Engineer: The target is a MoaD/ThiS family protein from Aerophobetes bacterium: MPEVLVKFYAGLKEKIGKSEVAVKANNPKEAIDALKYKLGDNFSRWVLGKDGLIKDHYVFLVNEQIVNKENLNTKKLKEGDILHIFPPIAGG

The starting antibody Fv, numbered sequentially along each chain, is: VH: QVQLLQSGAELVRPGASVTLSCKASGYTFSEYIIHWVKQTPVRGLDWIGAFDLELDDAASNQKVKGRAILTADKSSSTAYMELRSLTSEDSAVYYCTRDEGGGRMDVWGTGTTVTVSS VL: DVLMTQTPLSLPVSLGGQASISCRSSQSHLGPVDPKFLEWYLQKPGQSPKLLIYKVSNRFSGVPDRFSGSGSGTDFTLKISRVETEDLGVYYCFQRGIFTSTFGGGTKLEIK

Computed backbone of the complex, before any changes:
């Protein structure tokens, strides 16, 4: 399984307590599951919606590509990929 | 029913400050984002900034950064925008609007007219 | 800074005719991780703006299917088939970004 780096932005860094976390995953859905396991309920509270997926108003990228619900299981991750999780508003 | 009720018209002098309020009802205020939008006849709609009530975080455009202070009171379901150091260019109608998620400003207030007398 | 240019500034149409409004962004994004989303709003005379289209082409709830959005990159279009009197007003495109969001200058739809 490739190792990828997950980055949190803006106010999310403070809520999570880290700006980045490394996980092993073959696709974005597995990366979300790995983050839930590694970071626990705090990750779920601030990042996930009721469906257990990234909150609808957040932006989820693999490198420069937006990942939506339709391709969570089908997009392949590569070693060194960077996953970005943005809340909708980022002041800087 | 979902509503955003905005404070009444303001007449203010140059150099003063004004605070506009936006009271939400009919939904869970703390789970959404409130945007502020300026409108003038010449320039039309202009995005001022937003306050994310879930993360307690704010952003504003560069033109008003440092002058526009966005806050909220969750207990009263009210968002606020303070504009400082007013000039005649700040005379406008100011809207608050709710962001439903997915990048959608779906509910708008009725607007507050600010007049900065010269 | 992103500039959104709408054309035309004023658009006279016949009732039942078709209208086409263009919106062009000066940039598709401002950096490697700054995606943008395009929305359309209508402001009727004396009213607050109302959402029509989000994420380029998705009609908001209650918006008639005679409204359609399209485009990619820097060029976006709103089309209105069979224009009705209730469609009169000023149309704004809005480019939503994570860090910066920008309205276009507006297009006034008028009946000939």
């Amino acid at each position: 399984m490739p190792e990828v780096l997950v980055k949190f932005y803006a106010g999310l860094k403070e809520k999570i307590g880290k700006s980045e976390v490394a996980v092993k995953a073959n696709n974005p859905k597995e990366a979300i599951d790995a983050l839930k396991y590694k970071l626990g309920d705090n990750f779920s509270r601030w990042v996930l919606g009721k469906d257990g997926l990234i909150k609808d108003h957040y932006v989820f990228l693999v490198n420069e590509q937006i990942v939506n619900k339709e391709n969570l299981n089908t997009k392949k991750l590569k070693e060194g990929d960077i996953l970005h999780i943005f809340p909708p508003i980022a002041g800087g | 029913q979902v509503q955003l009720l905005q404070s009444g018209a303001e007449l203010v002098r140059p150099g003063a400050s004004v605070t506009l309020s936006c009271k939400a009802s009919g939904y869970t205020f703390s789970e959404y984002i409130i945007h502020w939008v300026k409108q003038t006849p010449v320039r039309g709609l202009d995005w001022i900034g937003a306050f994310d009530l879930e993360l307690d975080d704010a952003a504003s455009n560069q033109k008003v950064k440092g002058r526009a202070i966005l806050t909220a009171d969750k207990s009263s379901s009210t968002a606020y925008m303070e504009l400082r150091s007013l000039t005649s260019e700040d005379s406008a109608v100011y809207y608050c609007t709710r962001d439903e998620g997915g990048g959608r400003m779906d509910v708008w207030g009725t607007g507050t007219t600010v007049t900065v007398s010269s | 800074d992103v500039l959104m240019t709408q054309t035309p500034l004023s658009l006279p149409v016949s009732l039942g005719g078709q209208a086409s409004i263009s919106c062009r962004s000066s940039q598709s994004h401002l950096g490697p991780v700054d995606p943008k989303f395009l929305e359309w709003y209508l402001q009727k005379p004396g009213q607050s703006p109302k959402l029509l289209i989000y994420k380029v082409s998705n009609r908001f709830s209650g918006v008639p299917d005679r409204f359609s959005g399209s485009g990619s990159g820097t060029d976006f279009t709103l089309k209105i088939s069979r224009v009705e009197t209730e469609d009169l007003g000023v149309y704004y495109c809005f480019q939503r970004g994570i860090f910066t969001s920008t309205f276009g200058g507006g297009t006034k739809l008028e009946i000939k």

Analyst: All structures and binding effects here are computed, not measured, and may be mistaken.

Engineer: What does light V33I, in CDR-L1, do?

Analyst: It scores level with the start, which remains the template. Valine rests against target F86, and the longer isoleucine also reaches target H84. Heavy D56 gains a salt bridge to target K15, but the additions bring no net benefit.

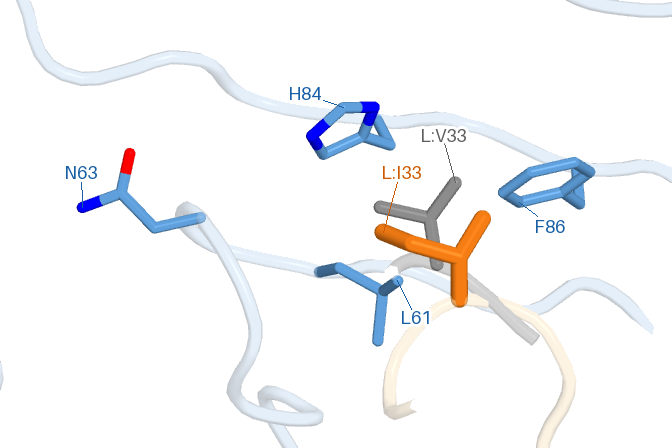
Light V33I near target H84 and F86, with the old side chain gray, the new one orange and target residues blue. Throughout, dashed lines are the polar contacts of just the one model drawn; the text counts only contacts that most of the models share.

Engineer: And heavy D52Y/D57G/G101A, across CDR-H2 and CDR-H3?

Analyst: The predicted effect is strongly negative. Heavy D52 and G101 only graze target P88 and H57, respectively, while heavy D57 hydrogen-bonds to the target's G11 backbone. The mutant cannot be placed reliably, so the cause is unclear.

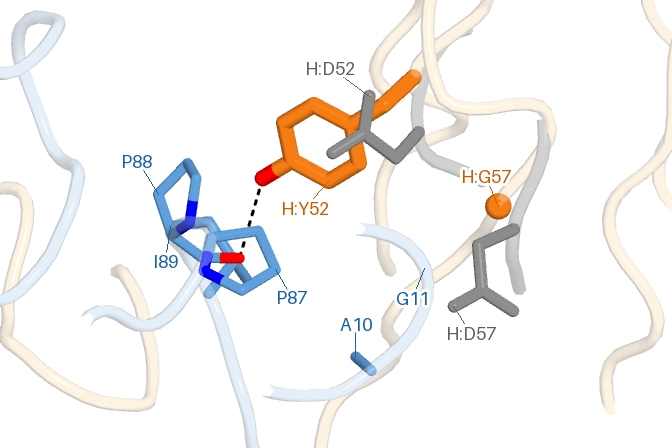
Heavy D52Y/D57G near target G11, P88 and I89.

Engineer: How about light F99H, in CDR-L3?

Analyst: The prediction is essentially unchanged. Phenylalanine lies against target A90, whereas histidine hydrogen-bonds to that residue's backbone, apparently an even trade.

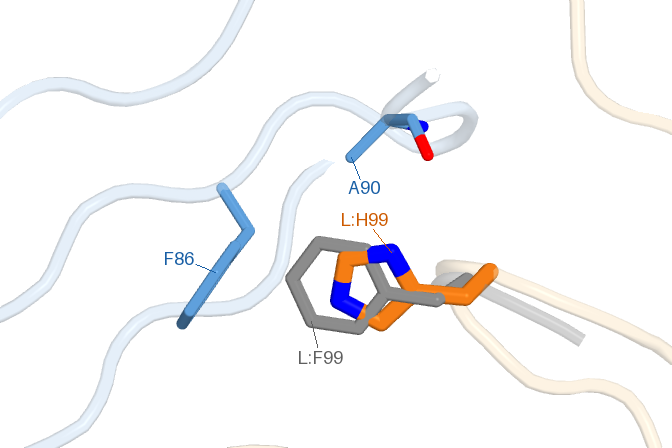
Light F99H with target F86 and A90.

Engineer: What happens with heavy A50I, in CDR-H2?

Analyst: It scores far below the template. Alanine sits against target I89, and isoleucine touches P88 as well. Despite the added contact, the branched side chain probably crowds a tight spot.

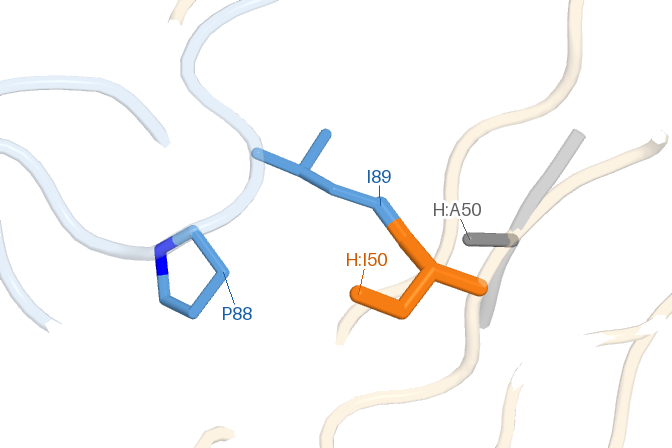
Heavy A50I beside target P88 and I89.

Engineer: Heavy D57N/G101L with light F99Y?

Analyst: Together they are about neutral, so the template stays. Heavy 57 shifts its hydrogen bond from the target's G11 backbone to that of I89. The leucine leans on target H57, and the tyrosine keeps the contact with target A90. Individual gains and losses could be canceling.

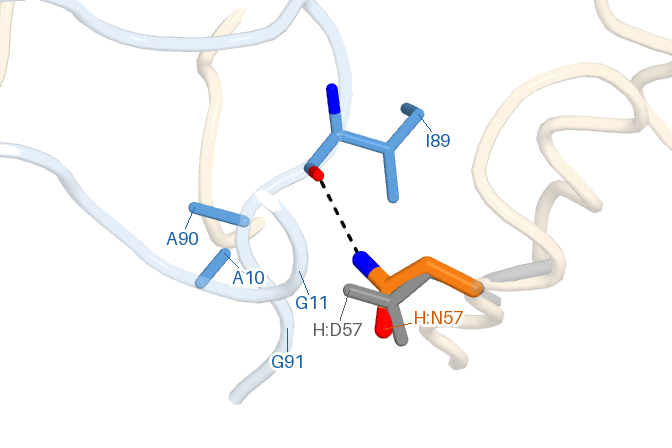
Heavy D57N near target G11 and I89.

Engineer: What about heavy G101A alone?

Analyst: It makes no appreciable difference. Like glycine, alanine just brushes target H57. This suggests the added methyl is not, by itself, what spoils D52Y/D57G/G101A.

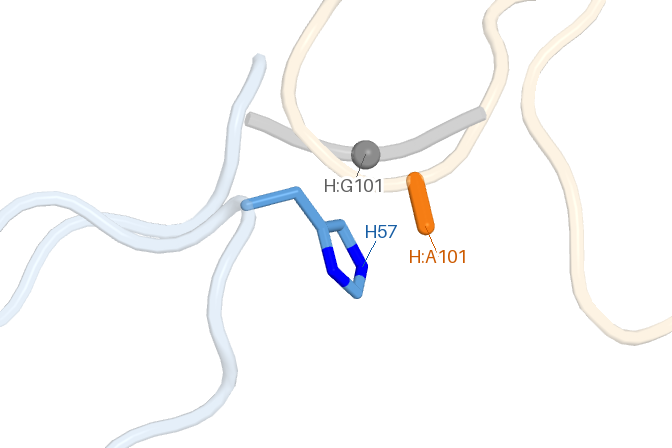
Heavy G101A with target H57.

Engineer: And heavy A50L?

Analyst: The predicted effect is large and negative. Alanine fits against target I89, but leucine leaves the complex without a dependable pose. With isoleucine also faring badly, limited room is the likely explanation.

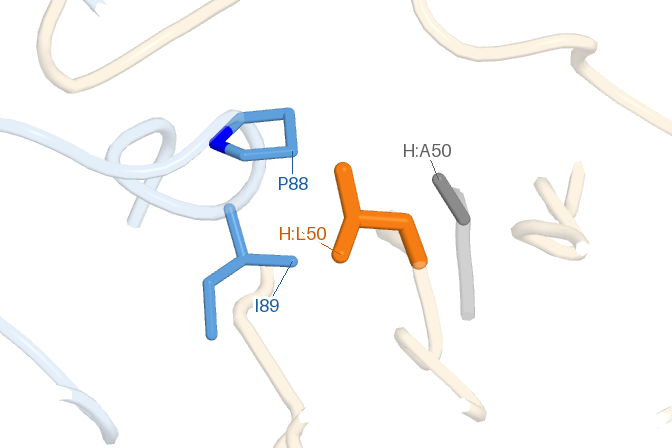
Heavy A50L near target P88 and I89.

Engineer: What does light F37L do in CDR-L1?

Analyst: It scores above the template and replaces it. Phenylalanine lies on target V59 and I66, while leucine only skims target H57. Light P32 now meets target L61, and light V33 leaves target F86. The smaller side chain may let the loop settle differently, though the contacts don't clearly explain the gain.

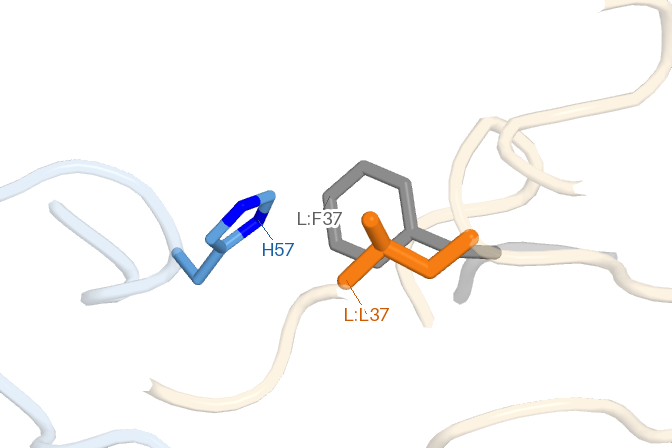
Light F37L near target H57, with the old binder laid onto the new pose.

Engineer: Next, heavy G103Y in CDR-H3, with light D34N/L38I in CDR-L1?

Analyst: This step falls below the F37L template. Heavy 103 loses its faint touch on target H57, light 34 comes away from target I66, and light 38 has no lasting contact either way. Heavy L55 also loses target K15. No single mutation can be blamed.

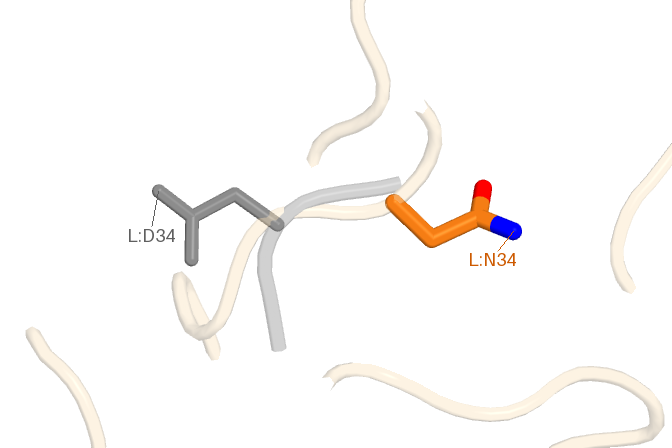
Light D34N, with the old binder laid onto the new pose and no target residue close enough to draw.

Engineer: Light K55L, in CDR-L2?

Analyst: Its predicted effect is negative. Lysine grazes target H57, and leucine makes no consistent contact. So small a loss explains little, although removing the charge might matter.

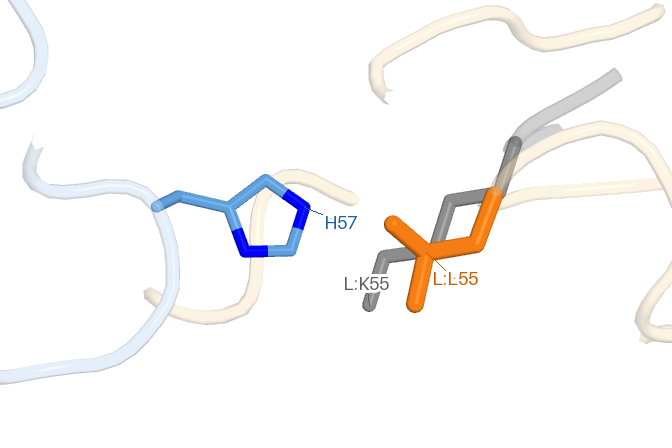
Light K55L near target H57.

Engineer: How does heavy A50L/E54S with light P32F fare?

Analyst: Far below the template. Before the mutations, heavy A50 meets target I89, heavy E54 forms a salt bridge with target K55, and light P32 rests on target L61. Afterward, no trustworthy pose emerges. A50L is damaging alone on the starting design, so this says little about the other mutations.

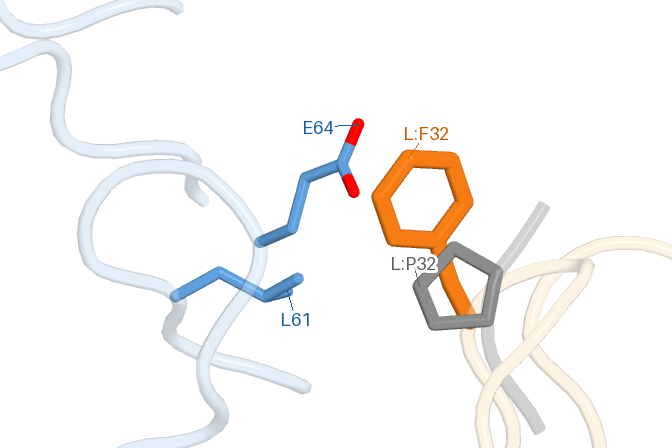
Light P32F near target L61 and E64.

Engineer: And heavy L55I, in CDR-H2?

Analyst: It scores below the template. Leucine nestles among target L12, K15, W46 and P87. Isoleucine keeps W46 and picks up G11 but loses the rest. It is similarly hydrophobic, so branching closer to the backbone probably fits this patch less well.

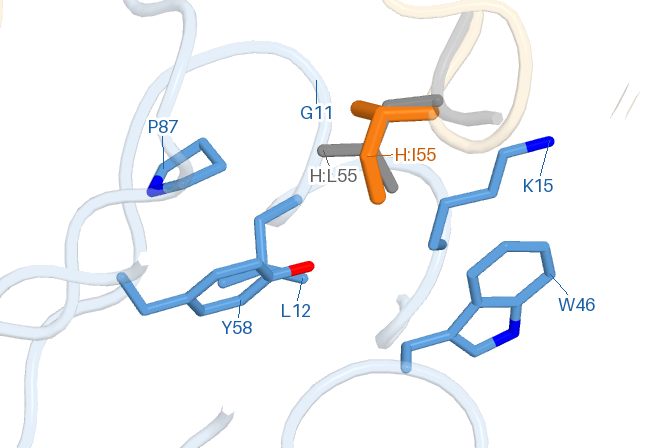
Heavy L55I among target G11, L12, K15, W46 and P87.

Engineer: What about light S101Y, in CDR-L3?

Analyst: The predicted effect is positive, and it joins F37L in the template. Serine has no sustained target contact. Tyrosine lies against target I89 and hydrogen-bonds to the P88 backbone, so its reach, ring and hydroxyl all seem useful. Light R96 also gains contact with target P88 and a hydrogen bond to the target's H57 backbone.

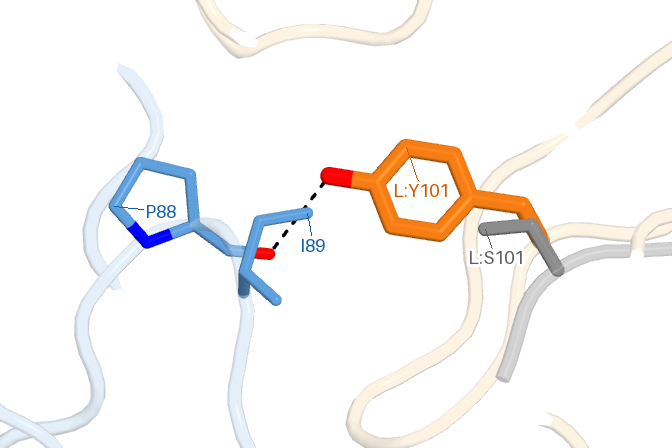
Light S101Y with target P88 and I89.

Engineer: Heavy D57Y/A58P with light H29R, in CDR-L1?

Analyst: The combination scores above the template and is carried forward. Heavy 57 trades its hydrogen bond to the target's G11 backbone for one to G91, and covers target A10 and I89 as well as G11. The proline only brushes target I89 and G91, while light 29 loses a marginal contact with target E64. Heavy G102 gains a backbone hydrogen bond to target H57. Tyrosine is a plausible contributor, but this step doesn't isolate it.

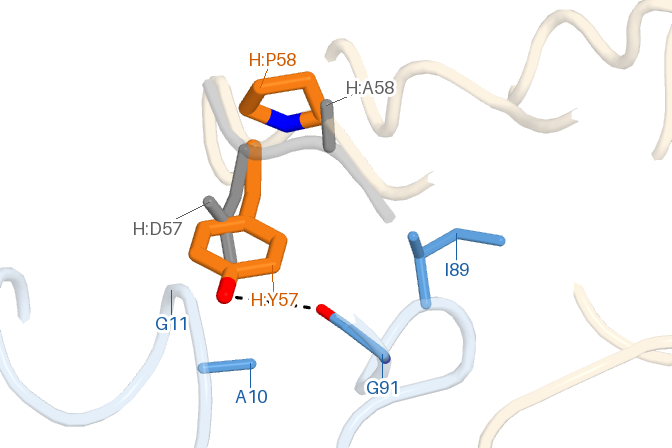
Heavy D57Y/A58P near target A10, G11, I89 and G91.

Engineer: And heavy L55I on this template?

Analyst: The predicted effect is again negative. Isoleucine retains target G11, W46 and P87 but lacks leucine's contacts with L12 and K15. Heavy D56 loses its salt bridge to target K15, and heavy Y57 its hydrogen bond to target G91, which suggests the poorer fit disturbs the neighbors.

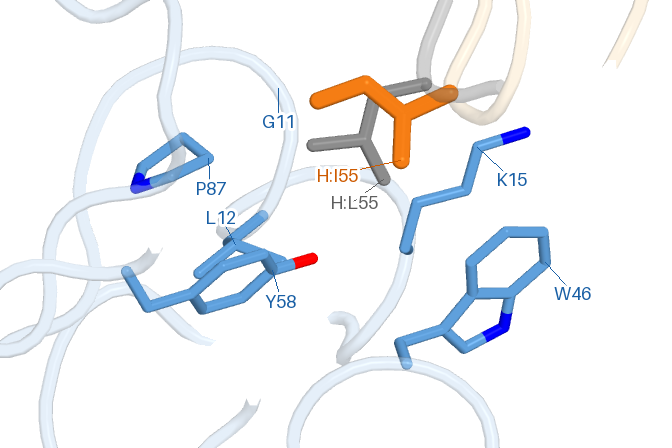
Heavy L55I among target G11, L12, K15, W46 and P87.

Engineer: Which design comes out best?

Analyst: The one with heavy D57Y/A58P and light H29R/F37L/S101Y. It scores far above the start, with a confidently predicted interface: VH: QVQLLQSGAELVRPGASVTLSCKASGYTFSEYIIHWVKQTPVRGLDWIGAFDLELDYPASNQKVKGRAILTADKSSSTAYMELRSLTSEDSAVYYCTRDEGGGRMDVWGTGTTVTVSS VL: DVLMTQTPLSLPVSLGGQASISCRSSQSRLGPVDPKLLEWYLQKPGQSPKLLIYKVSNRFSGVPDRFSGSGSGTDFTLKISRVETEDLGVYYCFQRGIFTYTFGGGTKLEIK

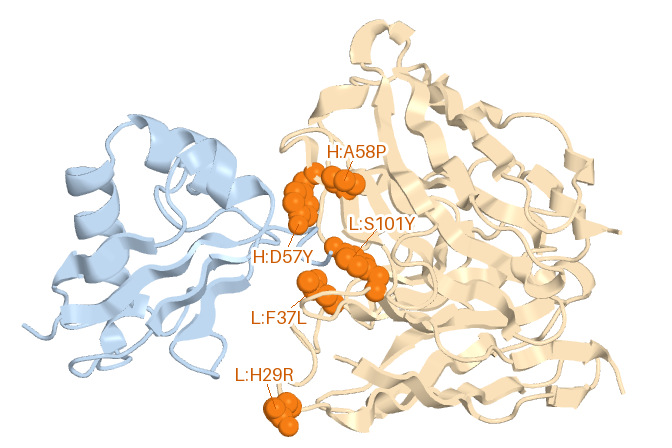
The final complex, with the target pale blue, the binder pale orange and side chains that differ from the start as orange spheres.

Engineer: What does this target want from a binder?

Analyst: The predictions favor enclosing its C-terminal stretch, F86 to G91, with hydrophobic surfaces and hydrogen bonds to its backbone. Heavy I33 and A50 and light I98 and F99 supply packing. Tyrosines at light 101 and heavy 57 supply both, though only the former is assessed alone. Light R96 bonds to the target backbone at H57 and P87.

Nearby, leucine suits heavy 55, against target L12, K15 and W46, flanked by acidic heavy E54 and D56 pairing with target K55 and K15. Leucine is also preferred to phenylalanine at light 37. The predictions argue against bulk at heavy 50, isoleucine at heavy 55 and leucine at light 55, and against assuming that extra contacts mean a better fit.